# Mutating a helical minibinder against a Spirosoma response regulator

The target is a LytR/AlgR family response regulator transcription factor from Spirosoma, possibly just one domain of it.

Target sequence: MNAPLPPLSKLIKIPGIASPVQSETISHFEGFGNYSRLFFLGKSAPVVVSQTLKLFELQLPNFLRVSKSHLVNPQHIISLDNLKGRSNQLTLSNEVFVPVSRRRIDGIRTQLSVQGVH

Starting minibinder, 66 residues: DRRYLAGLRRLIRLYERLLPRLNAQLQALRASGSGDAATIELIEEAMRDVAAQIRSLERQVRRRAQ

Structure prediction before any mutation:
Amino acid sequence: MNAPLPPLSKLIKIPGIASPVQSETISHFEGFGNYSRLFFLGKSAPVVVSQTLKLFELQLPNFLRVSKSHLVNPQHIISLDNLKGRSNQLTLSNEVFVPVSRRRIDGIRTQLSVQGVH
Amino acid sequence: DRRYLAGLRRLIRLYERLLPRLNAQLQALRASGSGDAATIELIEEAMRDVAAQIRSLERQVRRRAQ
């Protein structure tokens, strides 16, 4: 039983969206003030919702808070790359690049290693 | 990079498993009669988006493998 398990899928109710959403269809959230931008897989335009990243993080414990401004679904992470100058960047399946804060990088690297992302 | 290719292939497998779950949700809503048209359209759109993402990842795999 030592192989990492994939994250469990979850139906989540999003403010302003009538039906529950499968968590696998969510790529990431981008926070700004008291709002979040919700990005769905395959869509370029976000949905703006009146809920903070902190509240989404509580509802989606499998998602990774990689910085003050980003909460990411690890199921959509292709890789974690070390950029010049020791910055670290996630590449998501839609070719979006998300910076990982220096304070959080070690915890994120550990979590991704468990999930088989290197 | 072999790690990047492995990541792409892992995601393709995950997305291929997601499609039947979305379809099951869609069929349950249609069968129950409780799903409204907007809800059904949202799920149908999500299925199209996932399918398109699979194709995009497959193209990336082909380019990097060749």

The binder's first helix lay across the target's Ile78, His76, Ser93 and Leu41, reaching on to Glu24 and Gln22. Its second helix met the target's Leu41, Lys43, Ser93 and Glu95. All structures and binding effects here are computed and would need experimental confirmation.

Each step mutated the best design so far, called the reference.

## Step 1: Y15S

The binder's Tyr15 packed against the target's Leu41, His76 and Ser93, hydrogen bonding to the last two. Carrying Y15S, the binder was predicted to bind less well than the reference. It could not be placed confidently on the target. Serine keeps a hydroxyl but probably lacks the reach and packing surface of the ring.

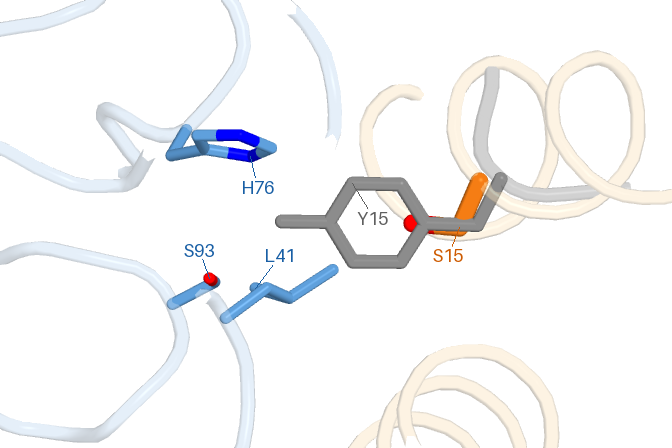
Y15S overlaid on the reference pose, with the old side chain gray, the new one orange, and target Leu41, His76 and Ser93 blue. In every panel, a dashed line is a polar contact in that particular model; the text follows the consensus of the predictions, so the two can differ.

## Step 2: L18G

Leu18, on the first helix, rested against the target's Glu24. In the L18G variant, the modelled association was weaker than in the reference, and its position was uncertain. Glycine removes the side chain and tends to loosen helices, and either could have mattered.

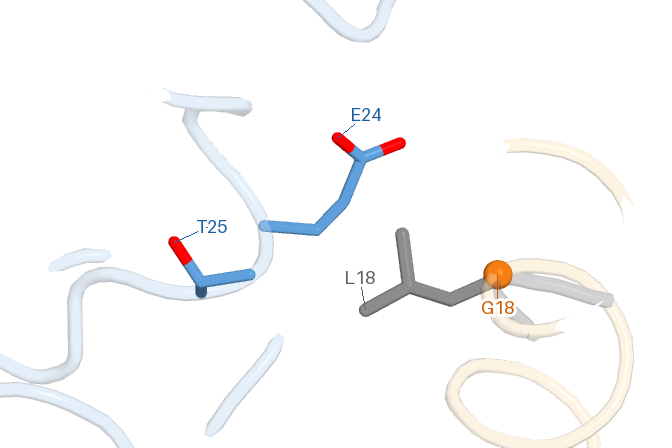
L18G overlaid on the reference pose, beside target Glu24 and Thr25.

## Step 3: R10E/L18D

The binder's Arg10 hydrogen bonded to the backbone of target Ile77, while Leu18 met target Glu24. Introducing R10E/L18D brought a predicted decline in binding, with no dependable pose. Aspartate may repel Glu24, and glutamate cannot donate arginine's hydrogen bond, but the two effects were not separated.

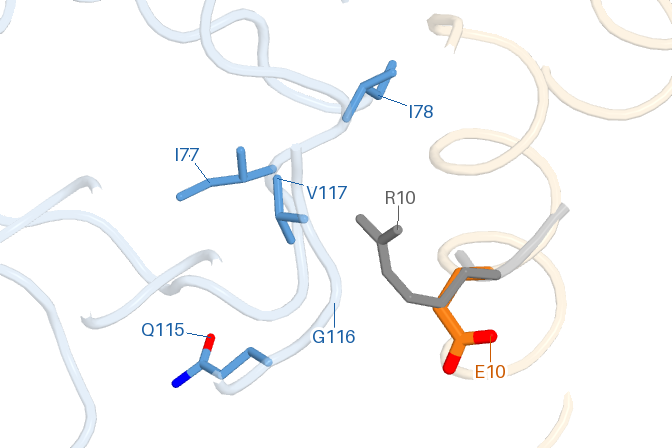
R10E overlaid on the reference pose, with target Ile77, Ile78 and Val117 among its neighbors.

## Step 4: Q53L

Gln53, on the second helix, touched the target's Leu41 and hydrogen bonded to the backbone of its Ser93. The bottom line on Q53L was greatly improved predicted binding, and this became the reference.

Leu53 gave up the hydrogen bond and packed against both target residues. Hydrophobic contact beside Leu41 was probably worth more than the polar link, since burying an amide costs it its bonds to water.

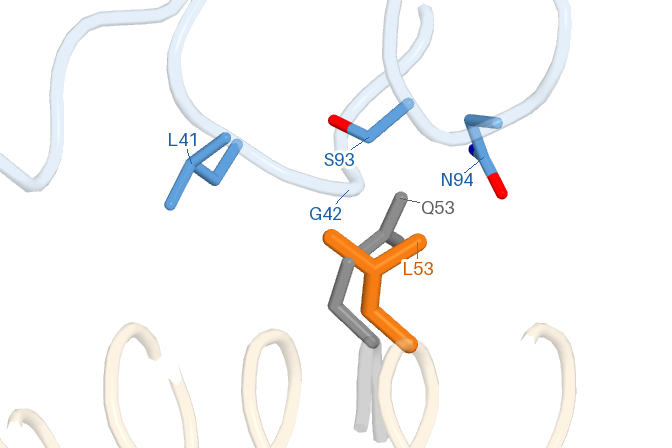
Q53L among target Leu41, Gly42, Ser93 and Asn94.

## Step 5: L22V

In the new reference, the binder's Leu22 leaned on the target's Thr25. The prediction for L22V was sharply reduced binding, with no reliable placement. Valine is shorter and branches at its beta carbon, next to the backbone, so it may fit both the contact and the helix poorly.

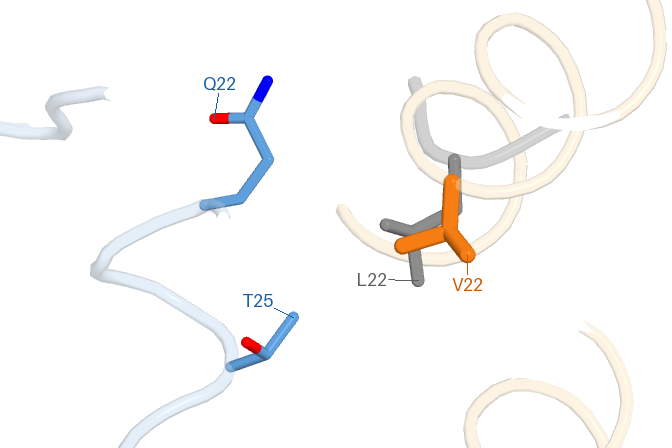
L22V near target Gln22 and Thr25.

## Step 6: G7A/L22K

The binder's Gly7 just grazed target Ile78, and Leu22 lay against target Thr25. Carrying G7A/L22K, the binder was expected to bind far less well than the reference, and its pose was unresolved. Lysine may be a poor substitute for leucine's compact hydrophobic tip, though alanine could also have crowded Ile78.

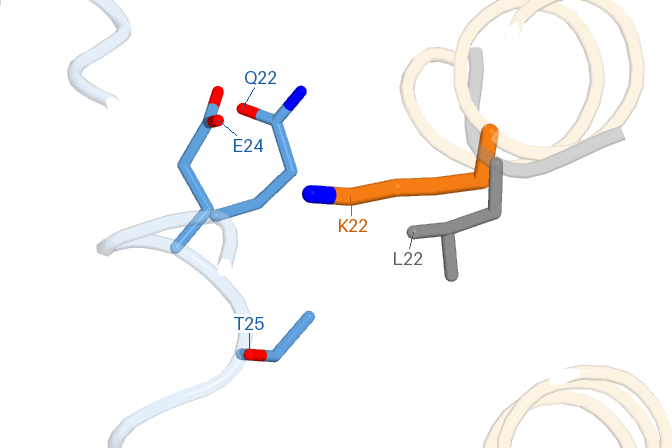
L22K overlaid on the reference pose, near target Gln22, Glu24 and Thr25.

## Step 7: E45Q/Q60R

On the second helix, Glu45 formed a salt bridge with the target's Lys43, and Gln60 by now only brushed its Glu95. In the E45Q/Q60R variant, predicted binding was stronger. It became the reference, with Q53L retained.

Arg60 hydrogen bonded to the backbone of target Ser93, while Gln45 only skimmed target Ser44. The binder's Asp49 also lost its salt bridge to Lys43 and settled against target Gly42. Binder Leu42 gained contact with target Phe40, and Leu53 lost its packing on Ser93. The new contacts apparently outweighed the lost ones, but neither mutation can be credited alone.

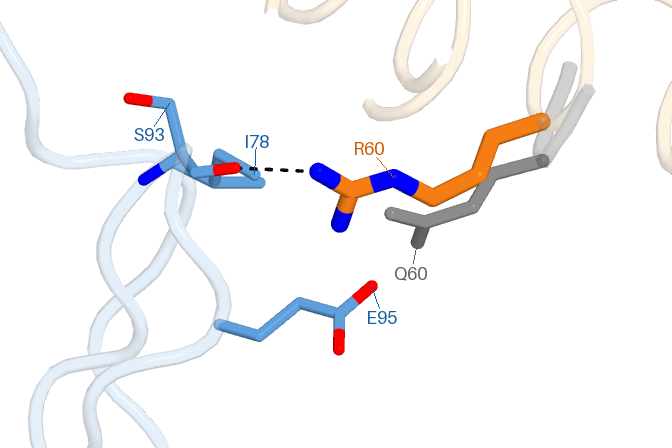
Q60R with target Ile78, Ser93 and Glu95.

## Step 8: L18T

The binder's Leu18 still sat against target Glu24. Introducing L18T gave a steep decline in computed binding and no trustworthy pose. Like glycine and aspartate, threonine offers less nonpolar surface and suits a helix less well than leucine, which may explain all three results.

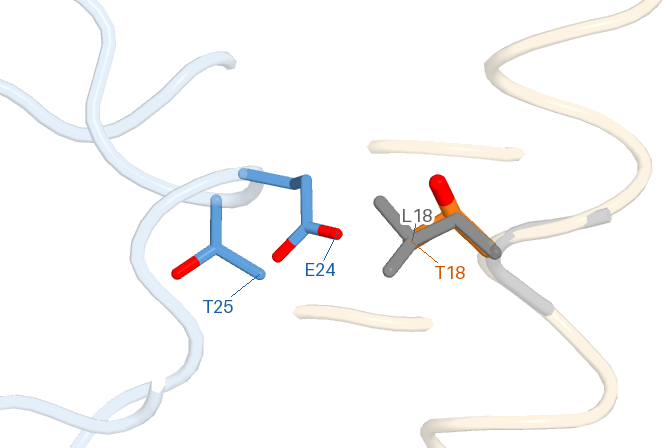
L18T overlaid on the reference pose, beside target Glu24 and Thr25.

## Step 9: L11Y/L14Q

The binder's Leu11 nestled against the target's His76, Ile78 and Ser93, while Leu14 lightly touched its Gln75 and His76. For L11Y/L14Q, the upshot was much poorer predicted binding.

Tyr11 kept those partners and added packing and backbone hydrogen bonds with target Gln75 and Ile77. Gln14 remained marginal. These contacts do not explain the drop, which could have come from either mutation.

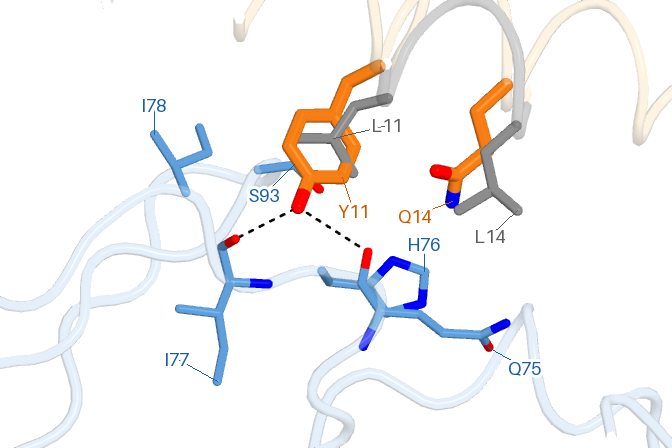
L11Y/L14Q against target Gln75, His76, Ile77, Ile78 and Ser93.

## Step 10: L11Q/R21A

This pair changed binder Leu11, on the target's His76, Ile78 and Ser93, and binder Arg21, which formed a salt bridge with target Glu24. The predicted call on L11Q/R21A was a large reduction in binding, without a credible pose. Glutamine brings a polar group to a hydrophobic contact and alanine cannot form the bridge, so either might be responsible.

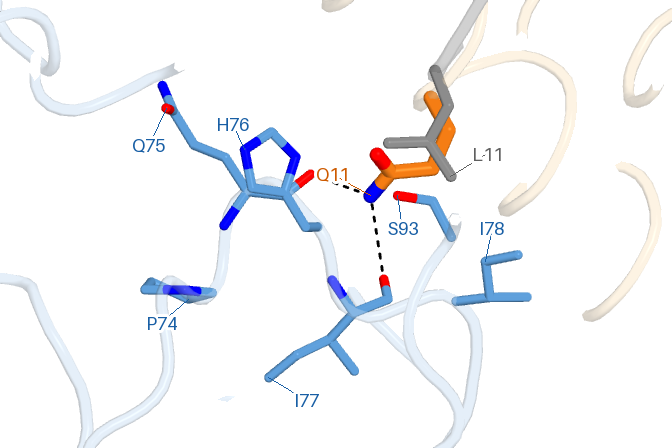
L11Q with target residues including His76, Ile78 and Ser93.

## Step 11: Y4L/L22I

The binder's Tyr4 packed against target Ile78, and Leu22 now touched both Gln22 and Thr25 of the target. Carrying Y4L/L22I, the binder was severely impaired in modelled binding, and its placement was unclear. Isoleucine shares valine's beta branch, again hinting that shape matters at position 22, although losing the Tyr4 ring may have contributed.

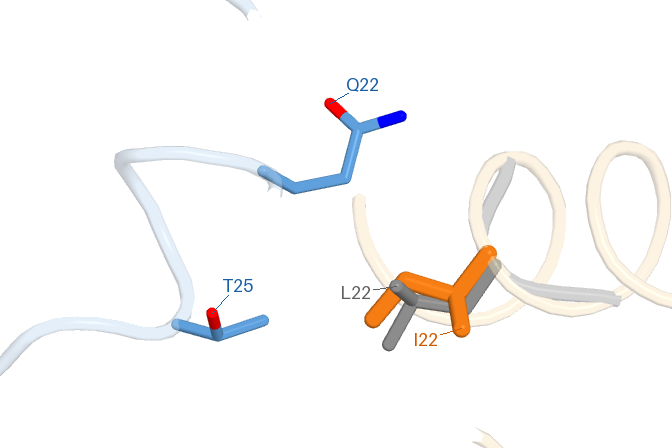
L22I overlaid on the reference pose, near target Gln22 and Thr25.

## Step 12: L14N

The binder's Leu14 made only glancing contact with target Gln75 and His76. In the L14N variant, the predicted interaction was far weaker than in the reference.

Asn14 grazed only Gln75. The first helix gained contacts with target Val117, Ile77 and Gln22, but on the second, Leu42, Asp49 and Leu53 lost their packing on target Phe40, Gly42 and Asn94, respectively. Leucine at position 14 may help seat the whole binder, which would also fit the result for L11Y/L14Q.

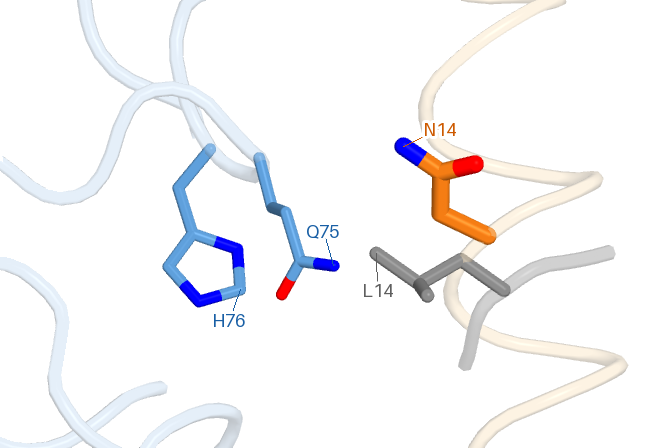
L14N beside target Gln75 and His76.

## Step 13: R60M

The binder's Arg60 hydrogen bonded to the backbone of target Ser93. Introducing R60M produced a major fall in expected binding and left the pose in doubt. Methionine is long but lacks a hydrogen bond donor in its side chain. A polar tip, which the original glutamine also had, seems to matter here.

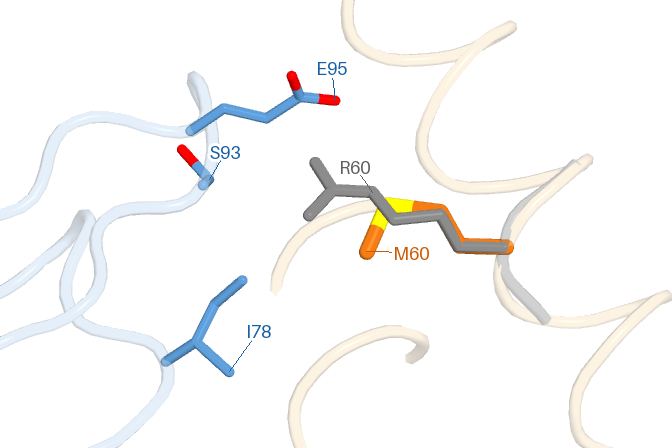
R60M overlaid on the reference pose, with target Ile78, Ser93 and Glu95.

## Step 14: Q25A/L57K

The binder's Gln25 hydrogen bonded to target Gln22, and Leu57 was at the fringe of target Ser93. The bottom line on Q25A/L57K was far poorer computed binding, with no settled pose. The cause could be the missing amide, the new charge near the interface, or both.

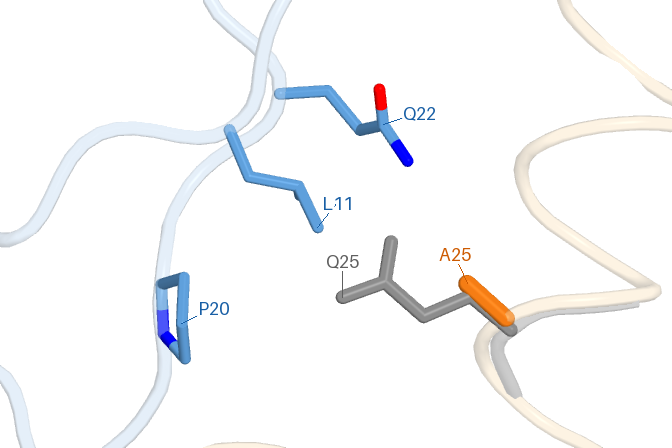
Q25A overlaid on the reference pose, near target Leu11, Pro20 and Gln22.

## Step 15: R10H/Y15W

The binder's Arg10 now only brushed target Gln75, Ile77 and Val117, while Tyr15 kept its packing on target Leu41 and its hydrogen bonds to His76 and Ser93. R10H/Y15W was predicted to reduce binding greatly and yielded no convincing pose. Tryptophan is bulkier and lacks the hydroxyl. Together with Y15S, this suggests a preference for tyrosine's particular geometry, though histidine may share the blame.

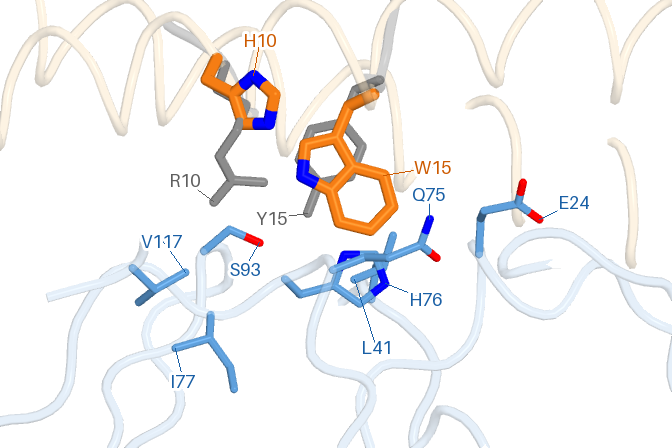
R10H/Y15W overlaid on the reference pose, with target residues including Leu41, His76, Ile77 and Ser93.

## Step 16: R3Y

Arg3, near the binder's N terminus, scarcely reached the target's last residue, His118. Carrying R3Y, the binder fell far below the reference in predicted binding.

Tyr3 packed against His118 and the pose shifted. Binder Arg60 gained contact with target Glu95, but Leu42 lost target Phe40 and Leu53 lost target Asn94. The new contact at the edge may have drawn the binder out of a better position.

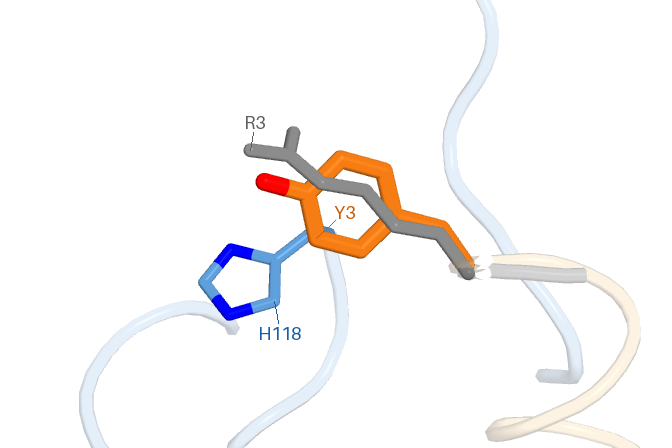
R3Y beside target His118, with the old binder overlaid on the new pose.

## Step 17: L42E

Leu42, on the second helix, packed against the target's Ile17 and Phe40. In the L42E variant, modelled binding was much weaker than in the reference, and no firm pose emerged. Burying a carboxylate against two hydrophobic side chains is probably costly.

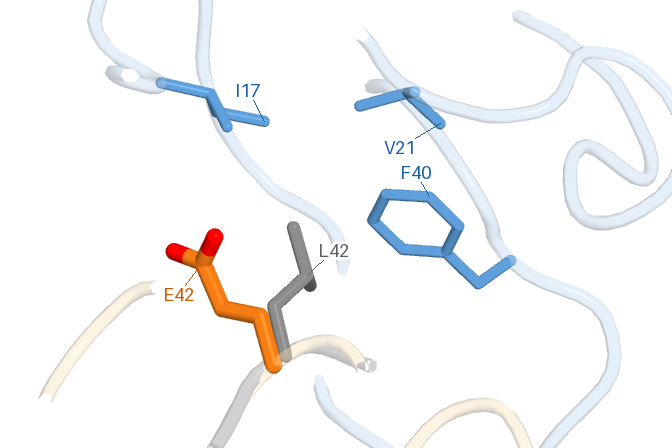
L42E overlaid on the reference pose, near target Ile17, Val21 and Phe40.

## The final design

The best design overall was E45Q/Q53L/Q60R, from step 7. It had a confidently modelled interface and was predicted to bind far better than the starting binder.

Final sequence: DRRYLAGLRRLIRLYERLLPRLNAQLQALRASGSGDAATIELIEQAMRDVAALIRSLERRVRRRAQ

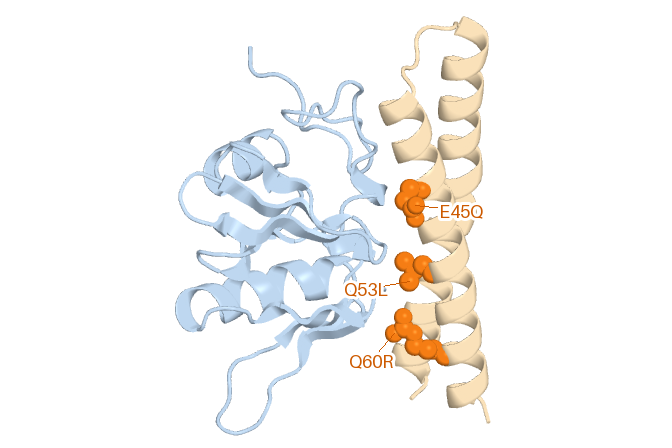
The final complex, with the target pale blue, the binder pale orange and the mutated side chains as orange spheres.

## What this target wants

On the binder's first helix, the predictions favor Tyr15, which both packs and hydrogen bonds where the target's Leu41, His76 and Ser93 meet. They also favor leucine at positions 14, 18 and 22, even though Leu14 hardly touches the target. Binder Tyr4, Leu8 and Leu11 cover target Ile78, while Arg21 and Gln25 pair with target Glu24 and Gln22. None of these five was mutated alone, so their individual importance is less certain.

On the second helix, the predictions favor leucine at position 53 against target Leu41, leucine at 42 against target Ile17 and Phe40, and a long hydrogen bond donor such as Arg60 reaching the target's Ser93 backbone. The salt bridges to target Lys43 appeared dispensable.

The predictions argue against small, polar or beta-branched replacements for the interface leucines, a charge at binder position 42, and tyrosine at position 3. Added contacts were a poor guide by themselves, so each should be judged by whether both helices stay seated.